A histidine on a strand, flanked by loops and with several helices nearby, marks the binding site on this target, a CBS domain-containing protein from Actinomycetota. Nothing here was measured: both the structures and the effects of mutations are computed predictions.

Target sequence: MAVADVMAFRVVTVSPDDTVQVAIARMLEENVGSVAVCEGDRLAGIFTERDVLRLAGEGPDFAEVRVGDVMTTQLVTLAPDDDILDAARLMGERKIRHLPVLEGENLLGVVGIREVVRALVERLWRTHDEEARERARELLDRSPT

Starting binder: SLEALFEMIIDLLEQAMEMIAELEEESGDDFYDGDDPAWQEVFEMIYMLFLLIKIYEKQLADEEEDEEESAEDQ

Predicted structure:
């Protein structure tokens, strides 16, 4: 099962020219712990709550610091045709909860644990076993949004 | 047996989904899991689920082959 089959398309983004204060506001507004830092469709980096905590310890003025100057640029990423099992293994090994999916440098989507679980359920569904399909359907109904 | 393997898969999947729901409520949605061992446990369960489902699929296919061979031998 390819990553492109299950990846999430909605990704909260900011520009590298945005301030840390703007990035924090976006995280709060969208209720997310991290944002992709993009120049148009191109992924330039990732900025997270962990980065905010680190910067708070250093004491900068968040209204004056550009995200592009403090973001993570050494990224672990996926291609659309990568296997979802390999993506899940990579997430566990690297302690990464979300992996960006790129075509070239362009951000297409993201894989997180919910996308991996959906892949598991869909694979079970495709067994054509009526009992497996029924049980998978029940699990989807019990999952919060 | 095939039935026992299926129930193991469902039970483990239910456990993983419950743990994920609790962890996401506590830690929010972040690109990195930090050093929380509960997230590492979840990823290990997910990897085990992929392997178990692969084994289940193979055993299901093998049972279909055995049924066909038995019918031809009759």
């Amino acid at each position: 099962m390819a990553v492109a089959d299950v990846m999430a398309f909605r990704v909260v983004t900011v520009s590298p020219d945005d301030t840390v204060q703007v990035a924090i506001a976006r995280m709060l507004e969208e209720n997310v712990g991290s944002v992709a830092v993009c120049e148009g469709d191109r992924l330039a980096g990732i900025f997270t709550e962990r980065d905010v905590l680190r910067l708070a310890g250093e004491g900068p003025d968040f209204a004056e610091v550009r995200v592009g100057d403090v973001m993570t640029t050494q990224l672990v990423t996926l291609a659309p045709d990568d296997d979802i099992l390999d993506a899940a293994r990579l997430m566990g090994e690297r302690k990464i909860r979300h992996l960006p999916v790129l075509e070239g440098e362009n951000l297409l989507g993201v894989v997180g644990i919910r996308e991996v679980v959906r892949a598991l359920v869909e694979r079970l569904w495709r067994t054509h076993d009526e009992e497996a399909r029924e049980r998978a359907r029940e699990l989807l109904d019990r999952s919060p949004t | 047996s095939l039935e026992a393997l299926f129930e193991m898969i469902i039970d483990l999947l239910e456990q993983a989904m419950e743990m994920i729901a609790e962890l996401e409520e506590e830690s929010g949605d972040d690109f990195y899991d930090g050093d929380d061992p509960a997230w590492q446990e979840v990823f290990e369960m997910i990897y085990m689920l992929f392997l178990l489902i692969k084994i289940y699929e193979k055993q299901l296919a093998d049972e279909e082959e055995d049924e066909e061979e038995s019918a031809e031998d009759q």

The binder lays two helices against the target's helical surface, while the loop between them reaches toward that histidine, H98. Each mutant is compared with the parent, the best design so far.

## Mutant 1

Changing M to L at position 17, F to L at 31, D to W at 33 and L to Y at 49 is predicted to impair binding. Binder W33 gains packing on target K95, I96 and R97, but L31 loses the backbone hydrogen bond to target R97, and Y49 gives up target L120. These losses may outweigh the gain.

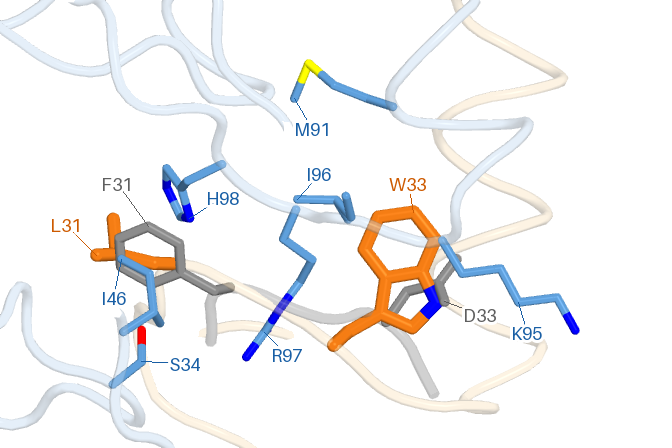
F to L at 31 and D to W at 33 near target S34, R97 and H98, with old side chains gray, new ones orange and target residues blue. The close-ups each come from a single predicted structure, whose polar contacts are dashed; some don't hold up in repeat predictions, and the text doesn't count them.

## Mutant 2

With L to V at position 13, D to E at 33, K to N at 54 and E to D at 57, the modelled interface deteriorates. Binder E33 forms a salt bridge with target R50, and N54 hydrogen-bonds to target R123. However, the shorter D57 stops packing on R123, and binder D35 loses its salt bridge to target K95.

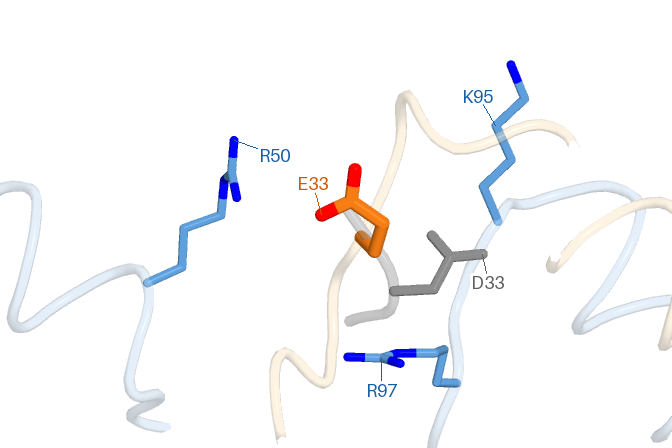
D to E at 33, with target R50, K95 and R97.

## Mutant 3

Together, E to Y at position 24, D to N at 33, F to V at 43 and Y to K at 56 are predicted to impair binding severely. No reliable complex emerges, so the cause is uncertain. In the parent, binder E24 pairs with target R114, F43 covers target M91, G92 and I113, and Y56 hydrogen-bonds to target D129.

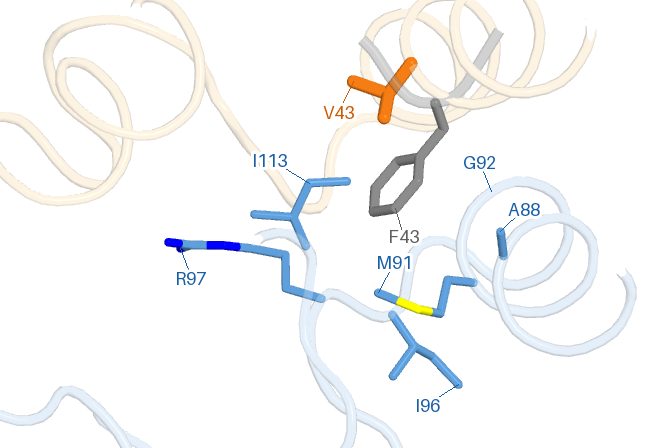
F to V at 43, overlaid on the parent's pose, with target M91, G92 and I113.

## Mutant 4

S to D at position 27 leaves predicted binding essentially unchanged. Both residues, at the end of the binder's first helix, only graze target R97, and the added charge forms no salt bridge.

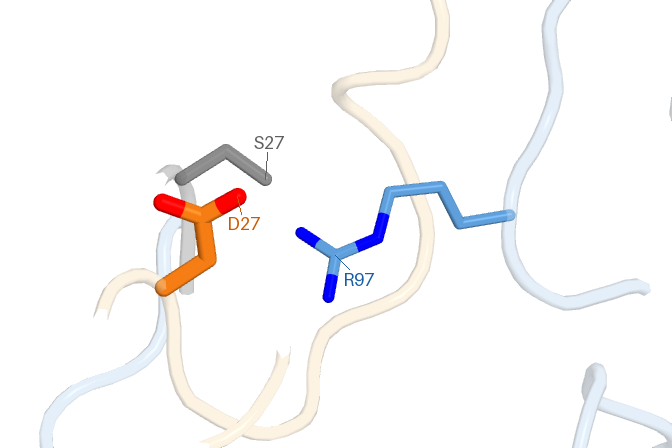
S to D at 27, with target R97.

## Mutant 5

The modelled interface deteriorates sharply with F to L at position 6, D to R at 30, L to K at 49 and E to L at 57. The binder's placement is too uncertain to read contacts. Plausible costs include putting a charge where binder L49 met hydrophobic target L120, and removing the acid that paired with target R123.

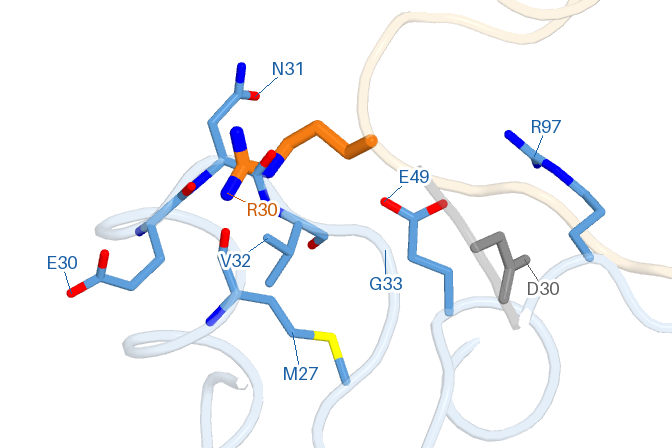
D to R at 30, overlaid on the parent's pose, with target G33, E49 and R97.

## Mutant 6

Combining L to I at position 13, D to S at 29, F to E at 43 and F to L at 50 is predicted to impair binding. Binder S29 loses the hydrogen bond to target H98, E43 hardly reaches target M91 and G92, and L50 loses target I84 and V116. Thinner hydrophobic packing along the second helix may contribute.

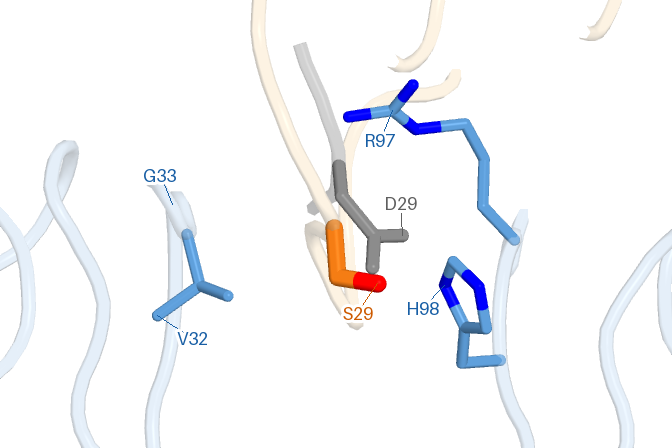
D to S at 29, with target G33 and H98.

## Mutant 7

After Y to V at position 47, the modelled interface holds steady. Valine still packs on target L85 and R89, so the tyrosine's hydrogen bond to R89 appears dispensable.

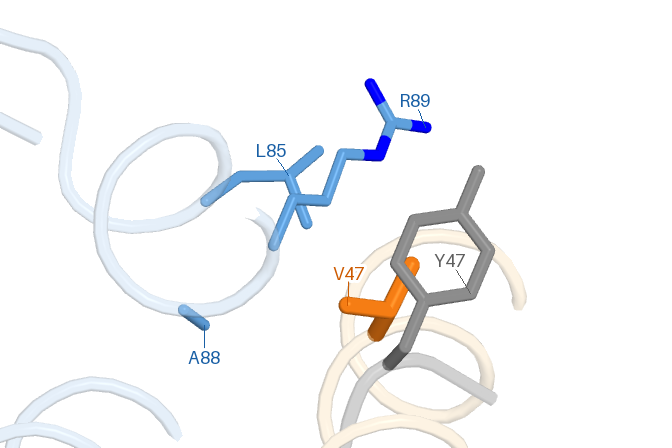
Y to V at 47, with target L85 and R89.

## Mutant 8

F to I at position 6, E to K at 14, E to N at 18 and L to M at 49 make the modelled interface deteriorate. Binder I6 only brushes target L124, where the ring also reached E131, A132 and R135. Binder K14 loses the salt bridge to target R142, as expected when an acid facing arginine becomes a base.

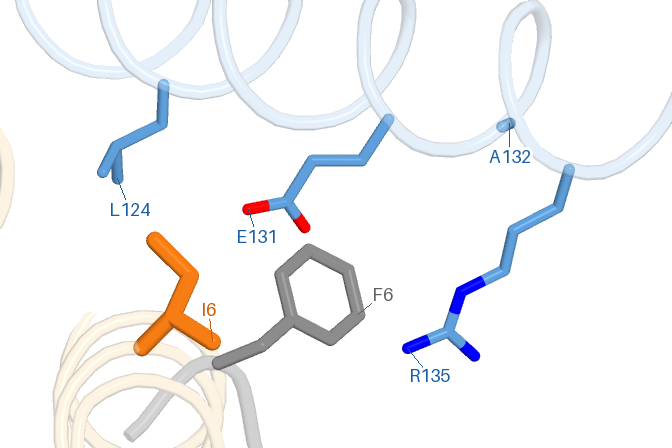
F to I at 6, with target L124, A132 and R135.

## Mutant 9

G to A at position 28 has no clear effect on predicted binding. This loop residue hydrogen-bonds to target R97 through its backbone, which alanine does too.

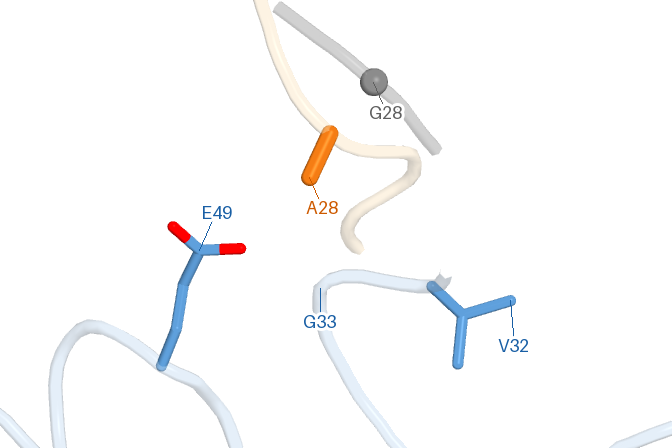
G to A at 28, with target V32, G33 and E49.

## Mutant 10

With D to S at position 29, D to E at 30, Q to R at 40 and F to I at 43, the modelled interface fares about as well as the parent's. Binder S29 trades a hydrogen bond to target H98 for packing on V32, E30 keeps a negative charge near target E49, and I43 makes only faint contact. The contacts do not explain why the lost packing costs so little.

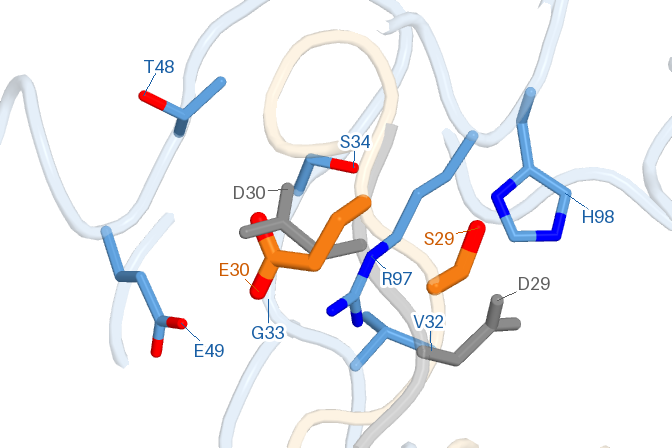
D to E at 30 and D to S at 29, with target V32, E49 and H98.

## Mutant 11

I to E at position 53 is predicted to impair binding. The glutamate forms a salt bridge with target R123, but also lies against target L124. Placing a charge by that hydrophobic surface may cost more than the pairing returns.

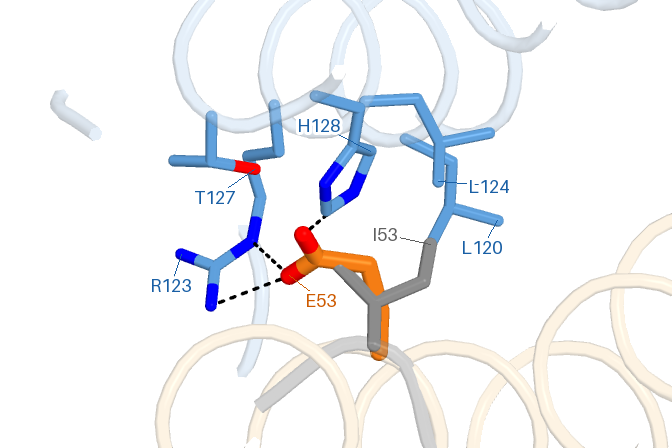
I to E at 53, with target L120, R123 and L124.

## Mutant 12

With F to M at position 43, the modelled interface improves. Methionine packs on target A88 and I113, while binder W39 takes over target M91 and G92 and adds I96. The flexible side chain may let the tryptophan settle closer. This mutant becomes the parent.

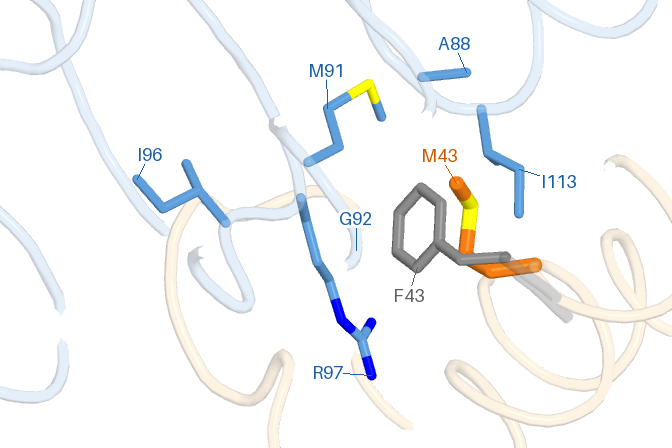
F to M at 43, with target A88, M91 and I113.

## Mutant 13

D to G at position 30 is predicted to impair binding. The aspartate makes little contact in this parent, and glycine gains a backbone hydrogen bond to target H98. Elsewhere, binder D35 loses target K95 and W39 loses target M91, so the cost may be indirect.

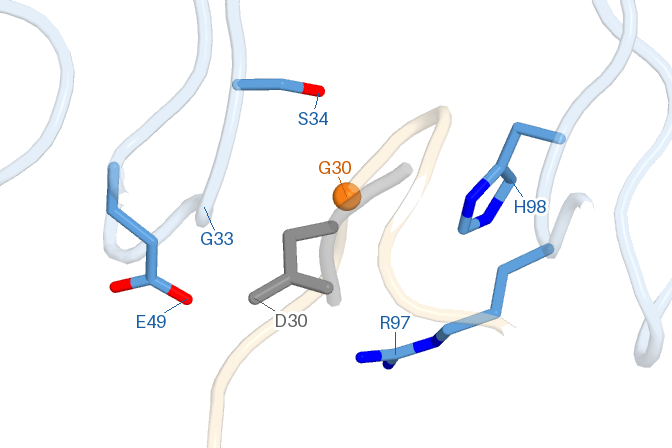
D to G at 30, with target E49, R97 and H98.

## Mutant 14

Mutating D to P at position 29, F to T at 31, G to S at 34 and M back to F at 43 is predicted to improve binding. Binder P29 packs on target N31 and V32, and T31 hydrogen-bonds to the backbone of target G33. Binder Y32 now makes the backbone hydrogen bond to target S34, and F43 rests on target K95, I96, R97 and I113, while S34 of the binder hardly engages.

The loop appears to shift along the target, perhaps steadied by proline, though no single mutation can be credited. All four pass into the new parent.

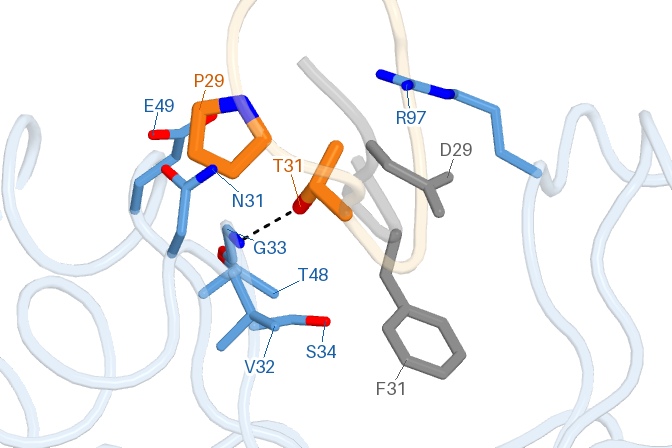
F to T at 31 and D to P at 29, with target N31, V32, G33 and R97.

## Mutant 15

I to L at position 10 is predicted to be neutral. Both isomers pack on target L124 and R135, suggesting that hydrophobic bulk matters more here than branching.

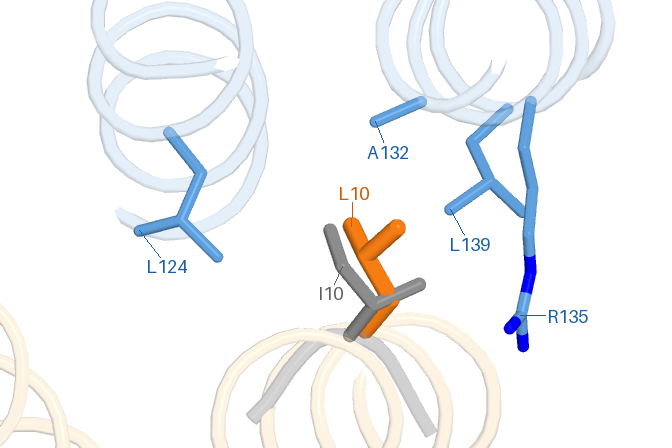
I to L at 10, with target L124 and R135.

## Mutant 16

The modelled interface neither improves nor deteriorates with D to Q at position 33. Glutamine hydrogen-bonds to the backbone of target R94 and packs on I96, which aspartate only skims. These new contacts bring no evident benefit.

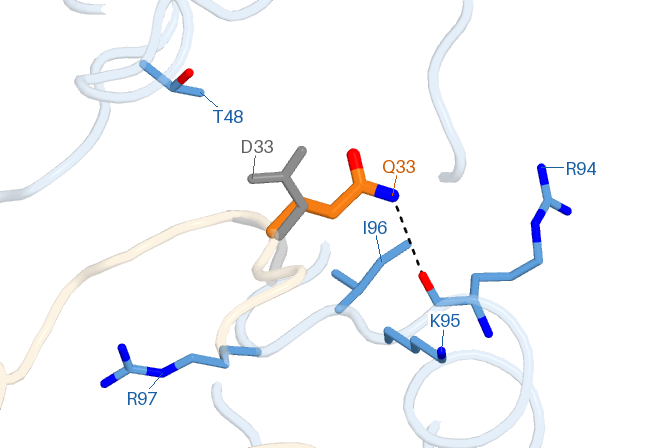
D to Q at 33, with target R94 and I96.

## Mutant 17

On this parent, D to G at position 30 leaves predicted binding about level. Glycine loses the backbone hydrogen bond to target G33 and the packing on H98. The contacts do not show why this is tolerated, but the contrast with mutant 13 suggests that context matters.

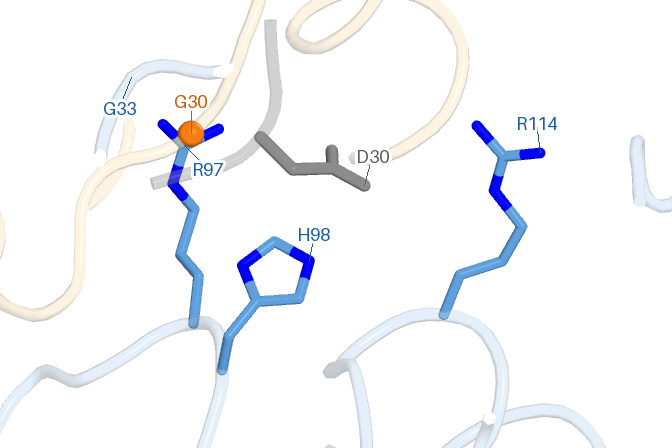
D to G at 30, with target G33, R97 and H98.

## Mutant 18

E to Q at position 18, Q to E at 40, F to M at 43 and F to Y at 50 make little difference to the modelled interface. Binder Q18 loses the salt bridge to target R142, and E40 loses hold of target K95. Binder M43 and Y50 preserve most of the packing, which may cushion these losses.

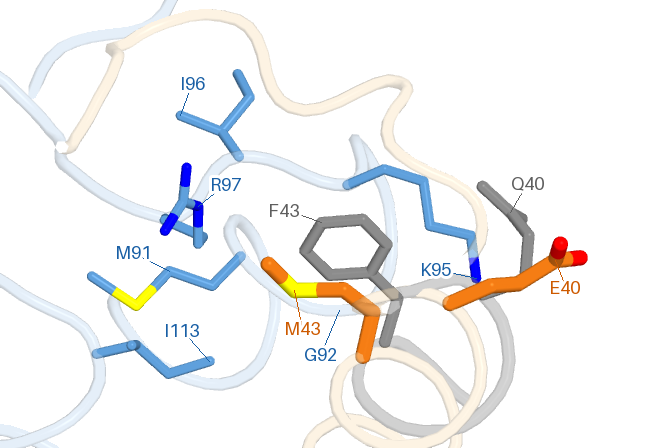
F to M at 43 and Q to E at 40, with target K95, R97 and I113.

## What the target favors

Mutant 14 is the best design overall, with a confidently modelled interface and far better predicted binding than the start. It differs from the start only at loop positions 29, 31 and 34.

Final binder: SLEALFEMIIDLLEQAMEMIAELEEESGPDTYDSDDPAWQEVFEMIYMLFLLIKIYEKQLADEEEDEEESAEDQ

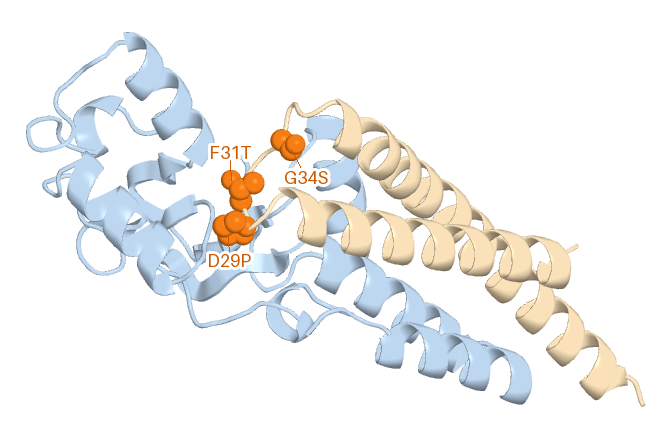
The final complex, with the target pale blue, the binder pale orange and side chains that differ from the start as orange spheres.

The predictions favor a binder loop that runs along target G33, S34, R97 and H98 with backbone hydrogen bonds. In the best arrangement, binder P29 and T31 precede Y32, whose ring packs on target I46, I96 and P100.

On the helices, they favor hydrophobic side chains at binder positions 6, 10, 13, 17 and 20, facing the target surface around V117, L124 and L139. The same holds at 39, 43, 46, 50 and 53, facing target L85, I113, L120 and their neighbors. Position 43 accepts F or M, with the preference apparently depending on the surrounding design. Acids at binder positions 7, 11, 14, 24 and 57 complement target R135, R142, R114 and R123.

The predictions argue against a charge at binder position 53, even one that makes a salt bridge. More tentatively, since those mutations came in groups, they also disfavor shrinking F6 or reversing the charge of E14.